The starting design is a 63-residue minibinder that lays two helices against a chitin-binding type-2 domain-containing protein from Streptomyces.

Target: MGARVLLRIGKGLAALAAGAVVALGTGAGPATAAEGSCAGGATGRLPRVQDQRFYVQCGGGIATVTACPPGQVYAPALQVCDLPGQVRPAVATLATAGPAKLNGLLFGVKNLSTTVRIADAPAGLDGVPVTFTTLGGRILCTAVTDQFGAARCDTPARLTIPLDEILRGYRANYAGIAGIYLPSAATAPVSLL

Starting binder: NEKERDKMLIIELKILLKKLYKGREEYKKSGDKSEDSIYNLKSIKENIKQIETYLEKLEKKLQ

Structure prediction before any mutation:
Amino acid sequence: MGARVLLRIGKGLAALAAGAVVALGTGAGPATAAEGSCAGGATGRLPRVQDQRFYVQCGGGIATVTACPPGQVYAPALQVCDLPGQVRPAVATLATAGPAKLNGLLFGVKNLSTTVRIADAPAGLDGVPVTFTTLGGRILCTAVTDQFGAARCDTPARLTIPLDEILRGYRANYAGIAGIYLPSAATAPVSLL
Amino acid sequence: NEKERDKMLIIELKILLKKLYKGREEYKKSGDKSEDSIYNLKSIKENIKQIETYLEKLEKKLQ
Repeated sequence: MGARVLLRIGKGLAALAAGAVVALGTGAGPATAAEGSCAGGATGRLPRVQDQRFYVQCGGGIATVTACPPGQVYAPALQVCDLPGQVRPAVATLATAGPAKLNGLLFGVKNLSTTVRIADAPAGLDGVPVTFTTLGGRILCTAVTDQFGAARCDTPARLTIPLDEILRGYRANYAGIAGIYLPSAATAPVSLL
Repeated sequence: NEKERDKMLIIELKILLKKLYKGREEYKKSGDKSEDSIYNLKSIKENIKQIETYLEKLEKKLQ
């Protein structure tokens, strides 16, 4: 994420304080702010996708953006700040998928659903895109997760996808964010009735 | 257990096909000439053909 304005601001943070805290606006679209959510009761540290010189501290359901010491960056899987040249493994994520149903006479699919969370913490990924596909990779629909990591969509009513392809089931796919969140996926059935 | 799954799929496809035949007839009877209604009727006809073809293949496979 080449938030170059953020790189220029990082040293001063004063520039961030100068209301260029556009930082909240610089990388922030709700759909692109892939933050692990404190809302589920997480108590530890979570990555801040927009700027790795900071991390999010959860406590009591409240998120506090916290700076690493000067010259350090946050290591997502290790939950510590460290020098930039060190190994910083991405955090594993876990996706689920719920059963979906063929929608009536025009062969849409209803209730393609997922949750996406950090694998070893009660922290749903808030505001991340999930792509629902056939098992062969054909795109069905895309949705954005809520504060608990849940997302759901229905396809348009008229799909042009072969019936036998739909009946094999579907996959919910989270692509991850390089260096921060590993990708994850899950499958579920599509029932006819 | 692939054979048992195919047998259940045949049953479910036949149920869906009955619904499609009913829907086709309801669209025909409505006389609705709207662009959407005409397109939906065409889509239902195409879906019927797809299911009939797939059922034929599945039933032949199980013979």

On the binder's first helix, E12, L13 and I15 rest against the target's L192 and L193, while L16 and L20 meet a loop carrying the target's L105 and F107. The second helix reaches that loop through N40, I44, N47 and I51. Its Y39 and N40 also touch the target's R158, while Q50, I51 and Y54 lie by the target's L163 and D164.

Every structure and binding outcome here is computed, not measured. Each design is compared with the parent sequence, the best one up to that point.

## Design 1

Would the binder be predicted to bind better or worse after L20→Y?

Result: Much better.

Like the leucine, Y20 lies against the target's L105 and F107, and it adds a hydrogen bond to the backbone of G104. The binder's L9, L16 and Q50 gain contacts with the target's L167, L102 and F107, respectively, though N40 loses its hydrogen bond to R158 and Y54 leaves D164. The gain may come from this resettling as much as from the new bond. This becomes the parent sequence.

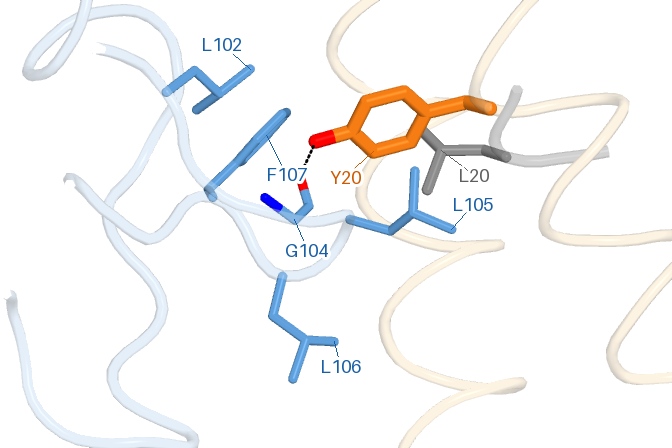
L20→Y near the target's G104, L105 and F107, with the old side chain gray, the new one orange and target residues blue. The close-ups each come from a single predicted structure, whose polar contacts are dashed; the text goes by what most predictions agree on, which may be fewer bonds.

## Design 2

Does G23→V undermine what the parent sequence does well in the models?

Result: Yes, predicted binding falls sharply.

The binder's G23 only grazes the target's L105. With valine there, no reliable complex emerges. A branched side chain may crowd the loop where glycine leaves room.

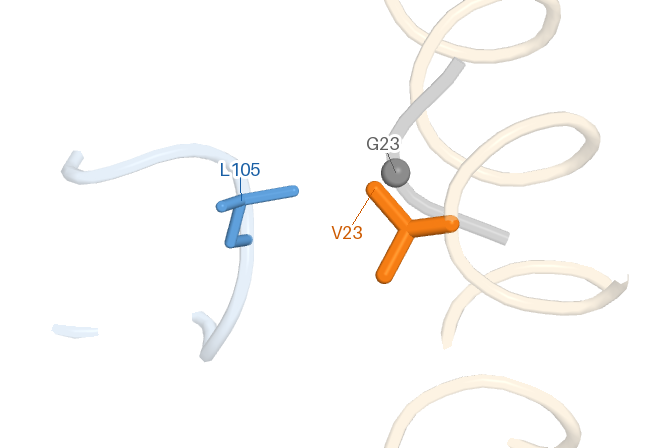
G23→V beside the target's L105.

## Design 3

What is the likely effect of I51→V?

Result: Likely a large loss in binding.

The binder's I51 sits against the target's F107. Valine is just one carbon smaller, yet the model can no longer place the binder with confidence. Reach toward F107 may matter in this parent sequence.

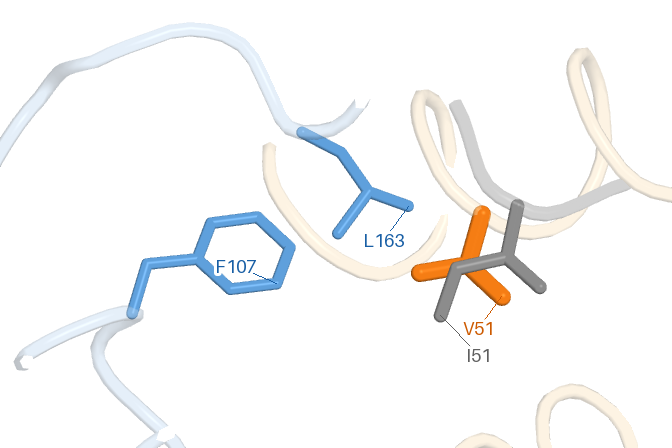
I51→V with the target's F107 and L163.

## Design 4

Is the D36→T variant a predicted improvement over the parent sequence?

Result: No, it is a long step backward.

The binder's D36 forms a salt bridge with the target's R158. Threonine has no charge to offer the arginine, which plausibly explains why the binding arrangement becomes uncertain.

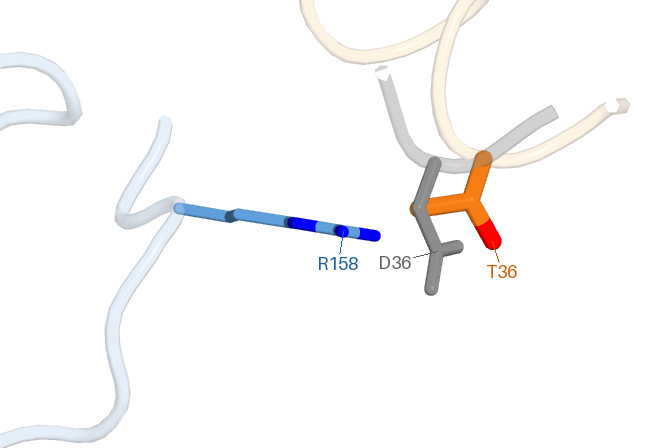
D36→T next to the target's R158.

## Design 5

Is N40→D likely to strengthen binding?

Result: Yes, it is predicted to.

In the parent sequence, N40 merely brushes the target's L106 and R158. Aspartate keeps the shape, adds a negative charge and forms a salt bridge with R158. The binder's D36 also settles against that arginine, while L9 slips off the target's L167. Flanking R158 with acids appears to suit this site, and D40 joins Y20 in the parent sequence.

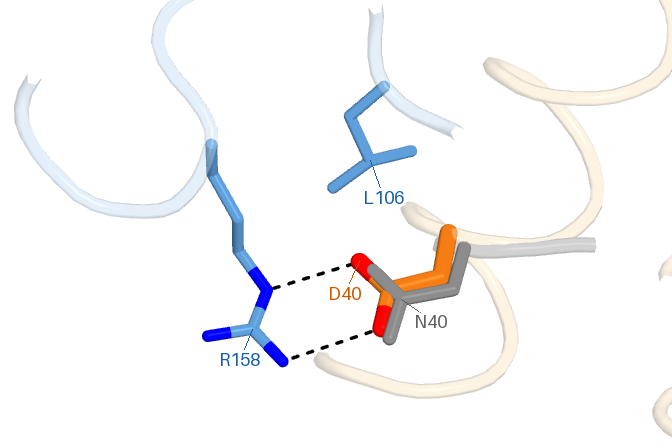
N40→D with the target's L106 and R158.

## Design 6

In what direction, if any, would E12→F move predicted binding?

Result: Steeply downward.

The binder's E12 leans on the target's L193. Phenylalanine might seem a natural partner for leucine, but it yields no trustworthy complex. The rigid ring may not fit where a slender, flexible side chain does.

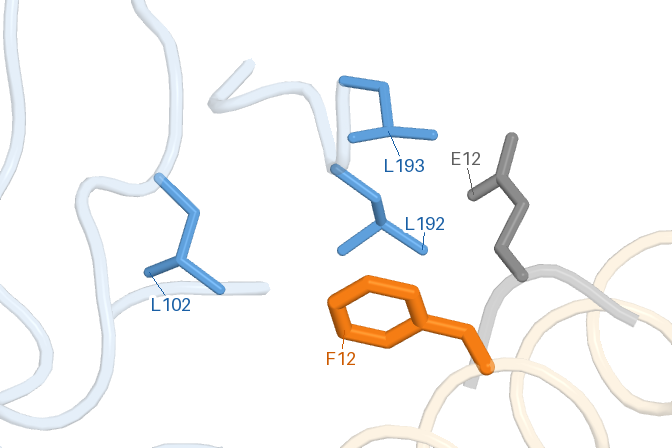
E12→F near the target's L102, L192 and L193.

## Design 7

Should we expect better or worse binding after L9→M + E12→D + D40→E?

Result: Much worse, by the prediction.

M9 rests on the target's L192, which L9 hardly reaches. D12 adds L192 to the existing L193 contact, and E40 keeps the salt bridge to R158. However, the binder's Y39 loses a hydrogen bond to the R158 backbone, and Y54 leaves the target's L163. These contacts do not explain so large a drop, and no single mutation can be blamed.

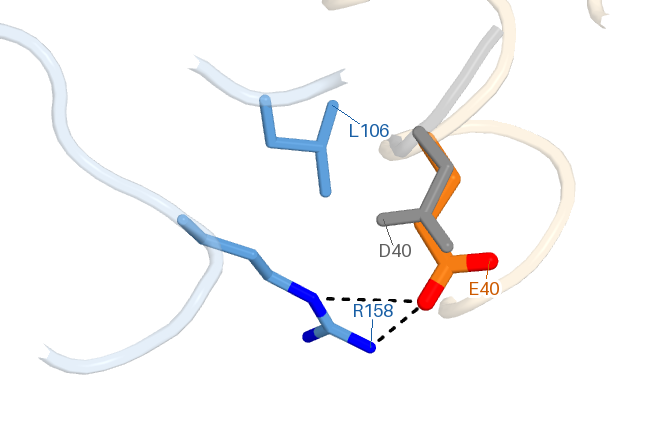
D40→E with the target's L106 and R158.

## Design 8

Does I51→T undermine the parent sequence's modelled hold on the target?

Result: Yes, it does.

Where isoleucine presses on the target's F107, the smaller, more polar threonine only skims F107 and L163. The first helix loosens too: L13 leaves the target's L192, K19 leaves L105, and Y20 loses its bond to G104. As with valine, shortening position 51 seems costly in these surroundings.

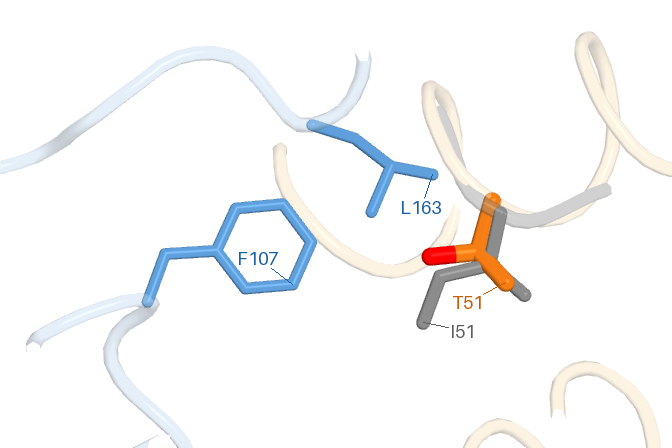
I51→T beside the target's F107 and L163.

## Design 9

What is I44→V likely to do?

Result: Likely no real change in binding.

Both side chains contact the target's L105, so isoleucine's extra carbon appears dispensable. The parent sequence keeps I44.

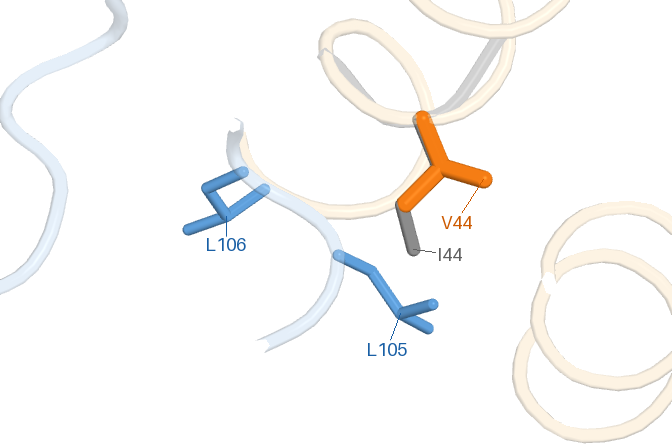
I44→V with the target's L105 and L106.

## Design 10

Does the K19→E variant improve on the parent sequence?

Result: No, it is predicted to bind far more weakly.

The binder's K19 lies against the target's L105, probably through its long carbon chain, whereas glutamate scarcely reaches it. The binder's Y39 also loses its bond to the R158 backbone, and Q50 stops packing against L163. Either the shorter chain or the reversed charge could be responsible.

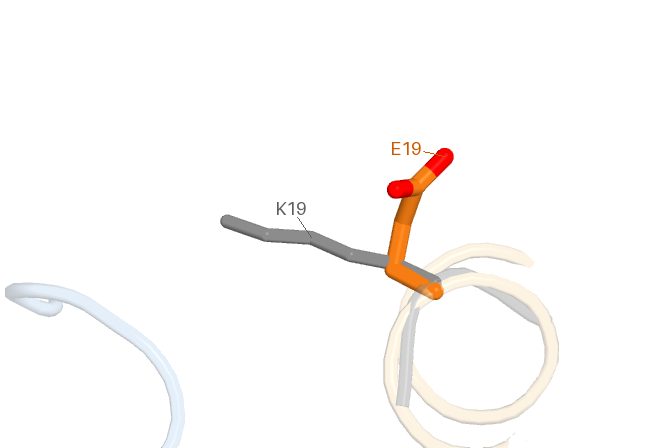
K19→E, with the old binder superimposed on the new pose and no target residue close enough to draw.

## Design 11

Is E25→D likely to strengthen binding?

Result: No, it is probably neutral.

Neither acid makes a lasting contact with the target. The binder's Y39 again loses its bond to the R158 backbone, which suggests that this loss alone does not explain the drops in designs 7 and 10. The parent sequence is unchanged.

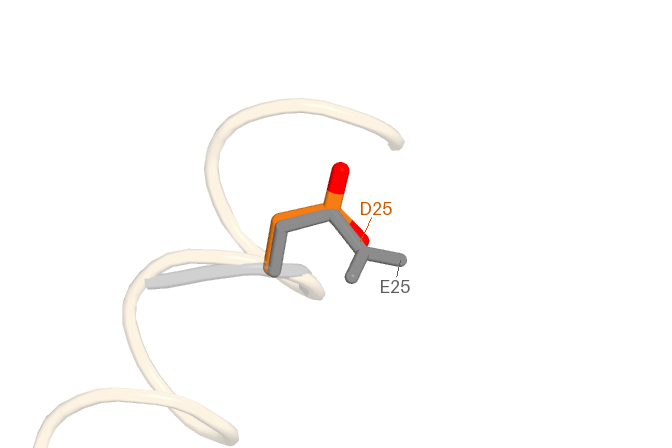
E25→D, with the old binder overlaid on the new pose and no target residue near enough to show.

## Design 12

Which way, if any, would I44→W move predicted binding?

Result: Far downward.

The binder's I44 touches the target's L105, but with tryptophan the model finds no dependable placement. Since valine is tolerated, the likely trouble is too much bulk beside the loop.

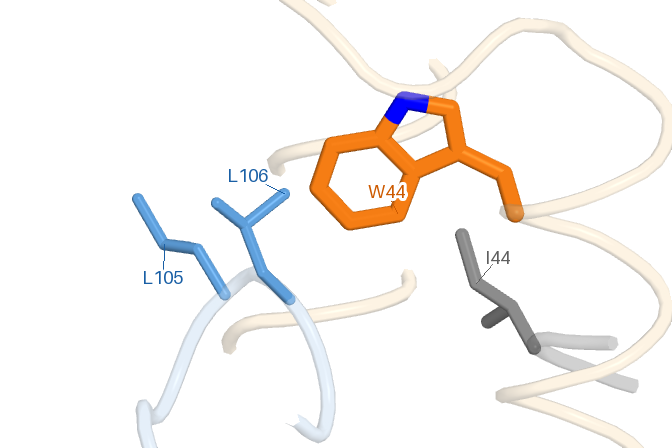
I44→W near the target's L105 and L106.

## Design 13

Would the binder be expected to bind better or worse after L16→P?

Result: Much worse, apparently.

The binder's L16 nestles against the target's L102, and the proline variant has no convincing bound structure. Proline removes the leucine's reach and cannot donate a backbone hydrogen bond, so it probably disturbs the first helix as well.

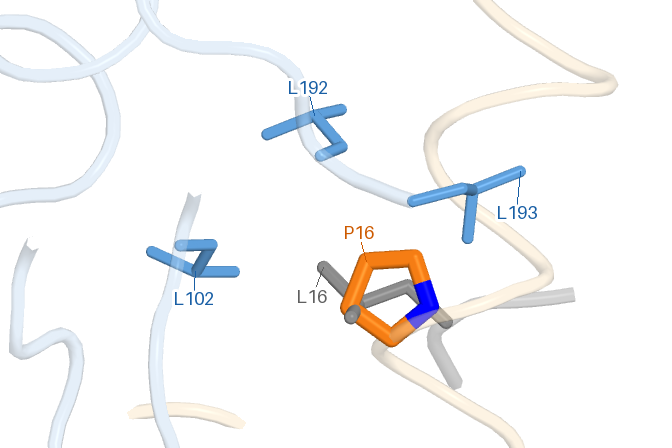
L16→P, superimposed on the earlier design's pose, with the target's L102, L192 and L193.

## Design 14

Does Y20→L + I44→V + I51→T undermine what the parent sequence already does well?

Result: No, it builds on it, and predicted binding improves.

L20 gives up tyrosine's hydrogen bonds to the backbone of the target's G104 and L105 but stays against L105 and F107. V44 only grazes L105 and L106, and T51 rests on L163 instead of F107. The binder's L16 now reaches F107, while K19 stops packing against L105, and Q50 against F107 and L163.

Taken singly, leucine at 20 fares much worse than tyrosine, V44 is neutral and T51 is harmful. Together, the smaller side chains may let the helices seat differently, though none can take the credit alone. All three enter the parent sequence, alongside D40.

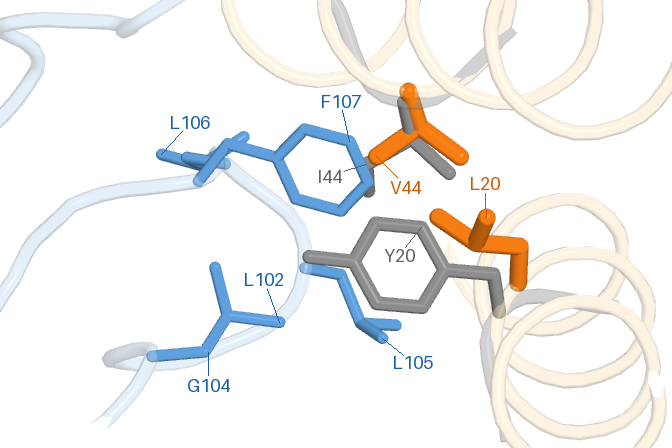
Y20→L and I44→V along the target's L102, G104, L105, L106 and F107.

## Design 15

What is the likely effect of L13→H + D40→L + N47→R?

Result: Likely a severe loss in binding.

In the parent sequence, L13 contacts the target's L192, D40 touches L106 and pairs with R158, and N47 bonds to the L105 backbone while lying against F107. The variant cannot be placed reliably. It makes a greasy contact polar, removes an acid and puts a long, charged side chain by the loop, and any of these could be responsible.

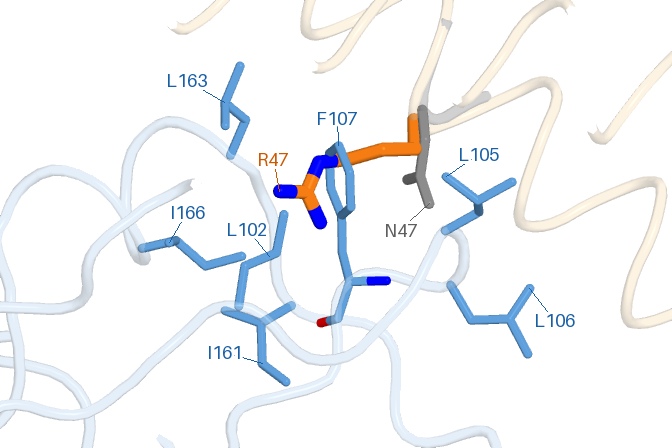
N47→R, overlaid on the earlier design's pose, with target residues including L105, F107 and L163.

## Design 16

Is G23→R + D36→E + V44→S a predicted improvement over the parent sequence?

Result: No, it is a major step backward.

R23 gains a firmer contact with the target's L105, but E36 loses the salt bridge to R158, and S44 makes no consistent contact. The binder's L16 trades the target's L102 and F107 for G104, and L20 leaves F107. New contacts from Q50 to F107 and Y54 to D164 evidently do not compensate. The lost salt bridge echoes design 4, although the mutations' effects cannot be separated.

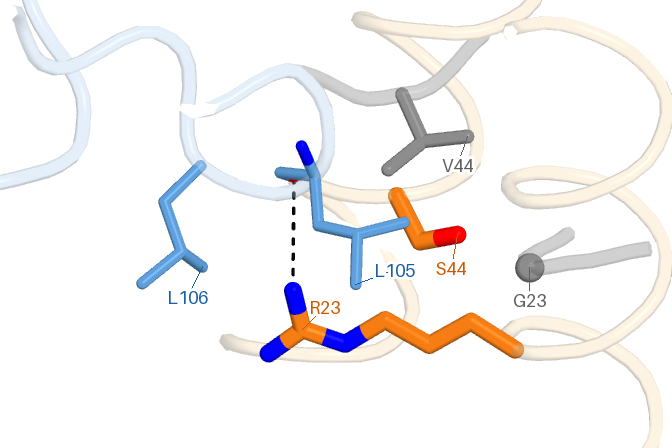
G23→R and V44→S beside the target's L105 and L106.

## What the target wants

The best design overall is design 14, which differs from the start by N40→D + I44→V + I51→T. It is predicted to bind far better than the start, with a confidently modelled interface.

Final binder: NEKERDKMLIIELKILLKKLYKGREEYKKSGDKSEDSIYDLKSVKENIKQTETYLEKLEKKLQ

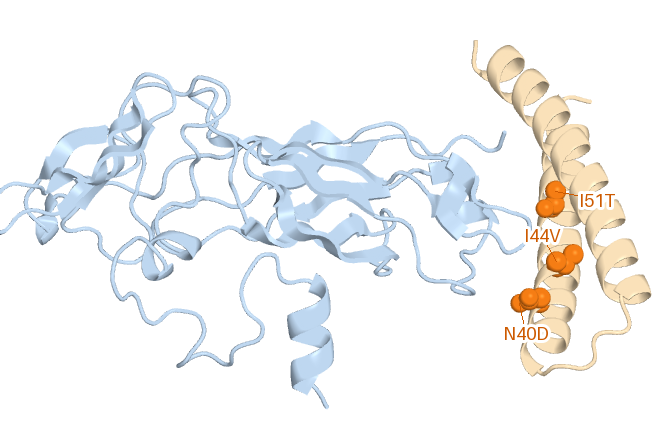
The final complex, with the target pale blue, the binder pale orange and side chains that differ from the start as orange spheres.

The predictions favor a largely hydrophobic face with an acidic patch. Binder leucines at 9, 13, 16 and 20, together with I15, cover the target's L167, L192, L102, L105, F107 and L193. Aspartates at binder positions 36 and 40 pair with the target's R158, with Y39 alongside. The binder's N47 and Q50 hydrogen-bond to the backbone of the target's L105 and L163, and Y54 lies on L163 and L167.

Binder positions 20, 44 and 51 are best chosen together. Tyrosine at 20 does well with isoleucine at 51, but leucine, valine and threonine at the three positions do better as a set.

The predictions argue against large rings at binder positions 12 and 44, replacing G23, glutamate at 19, proline at 16, and any change that costs a salt bridge to the target's R158.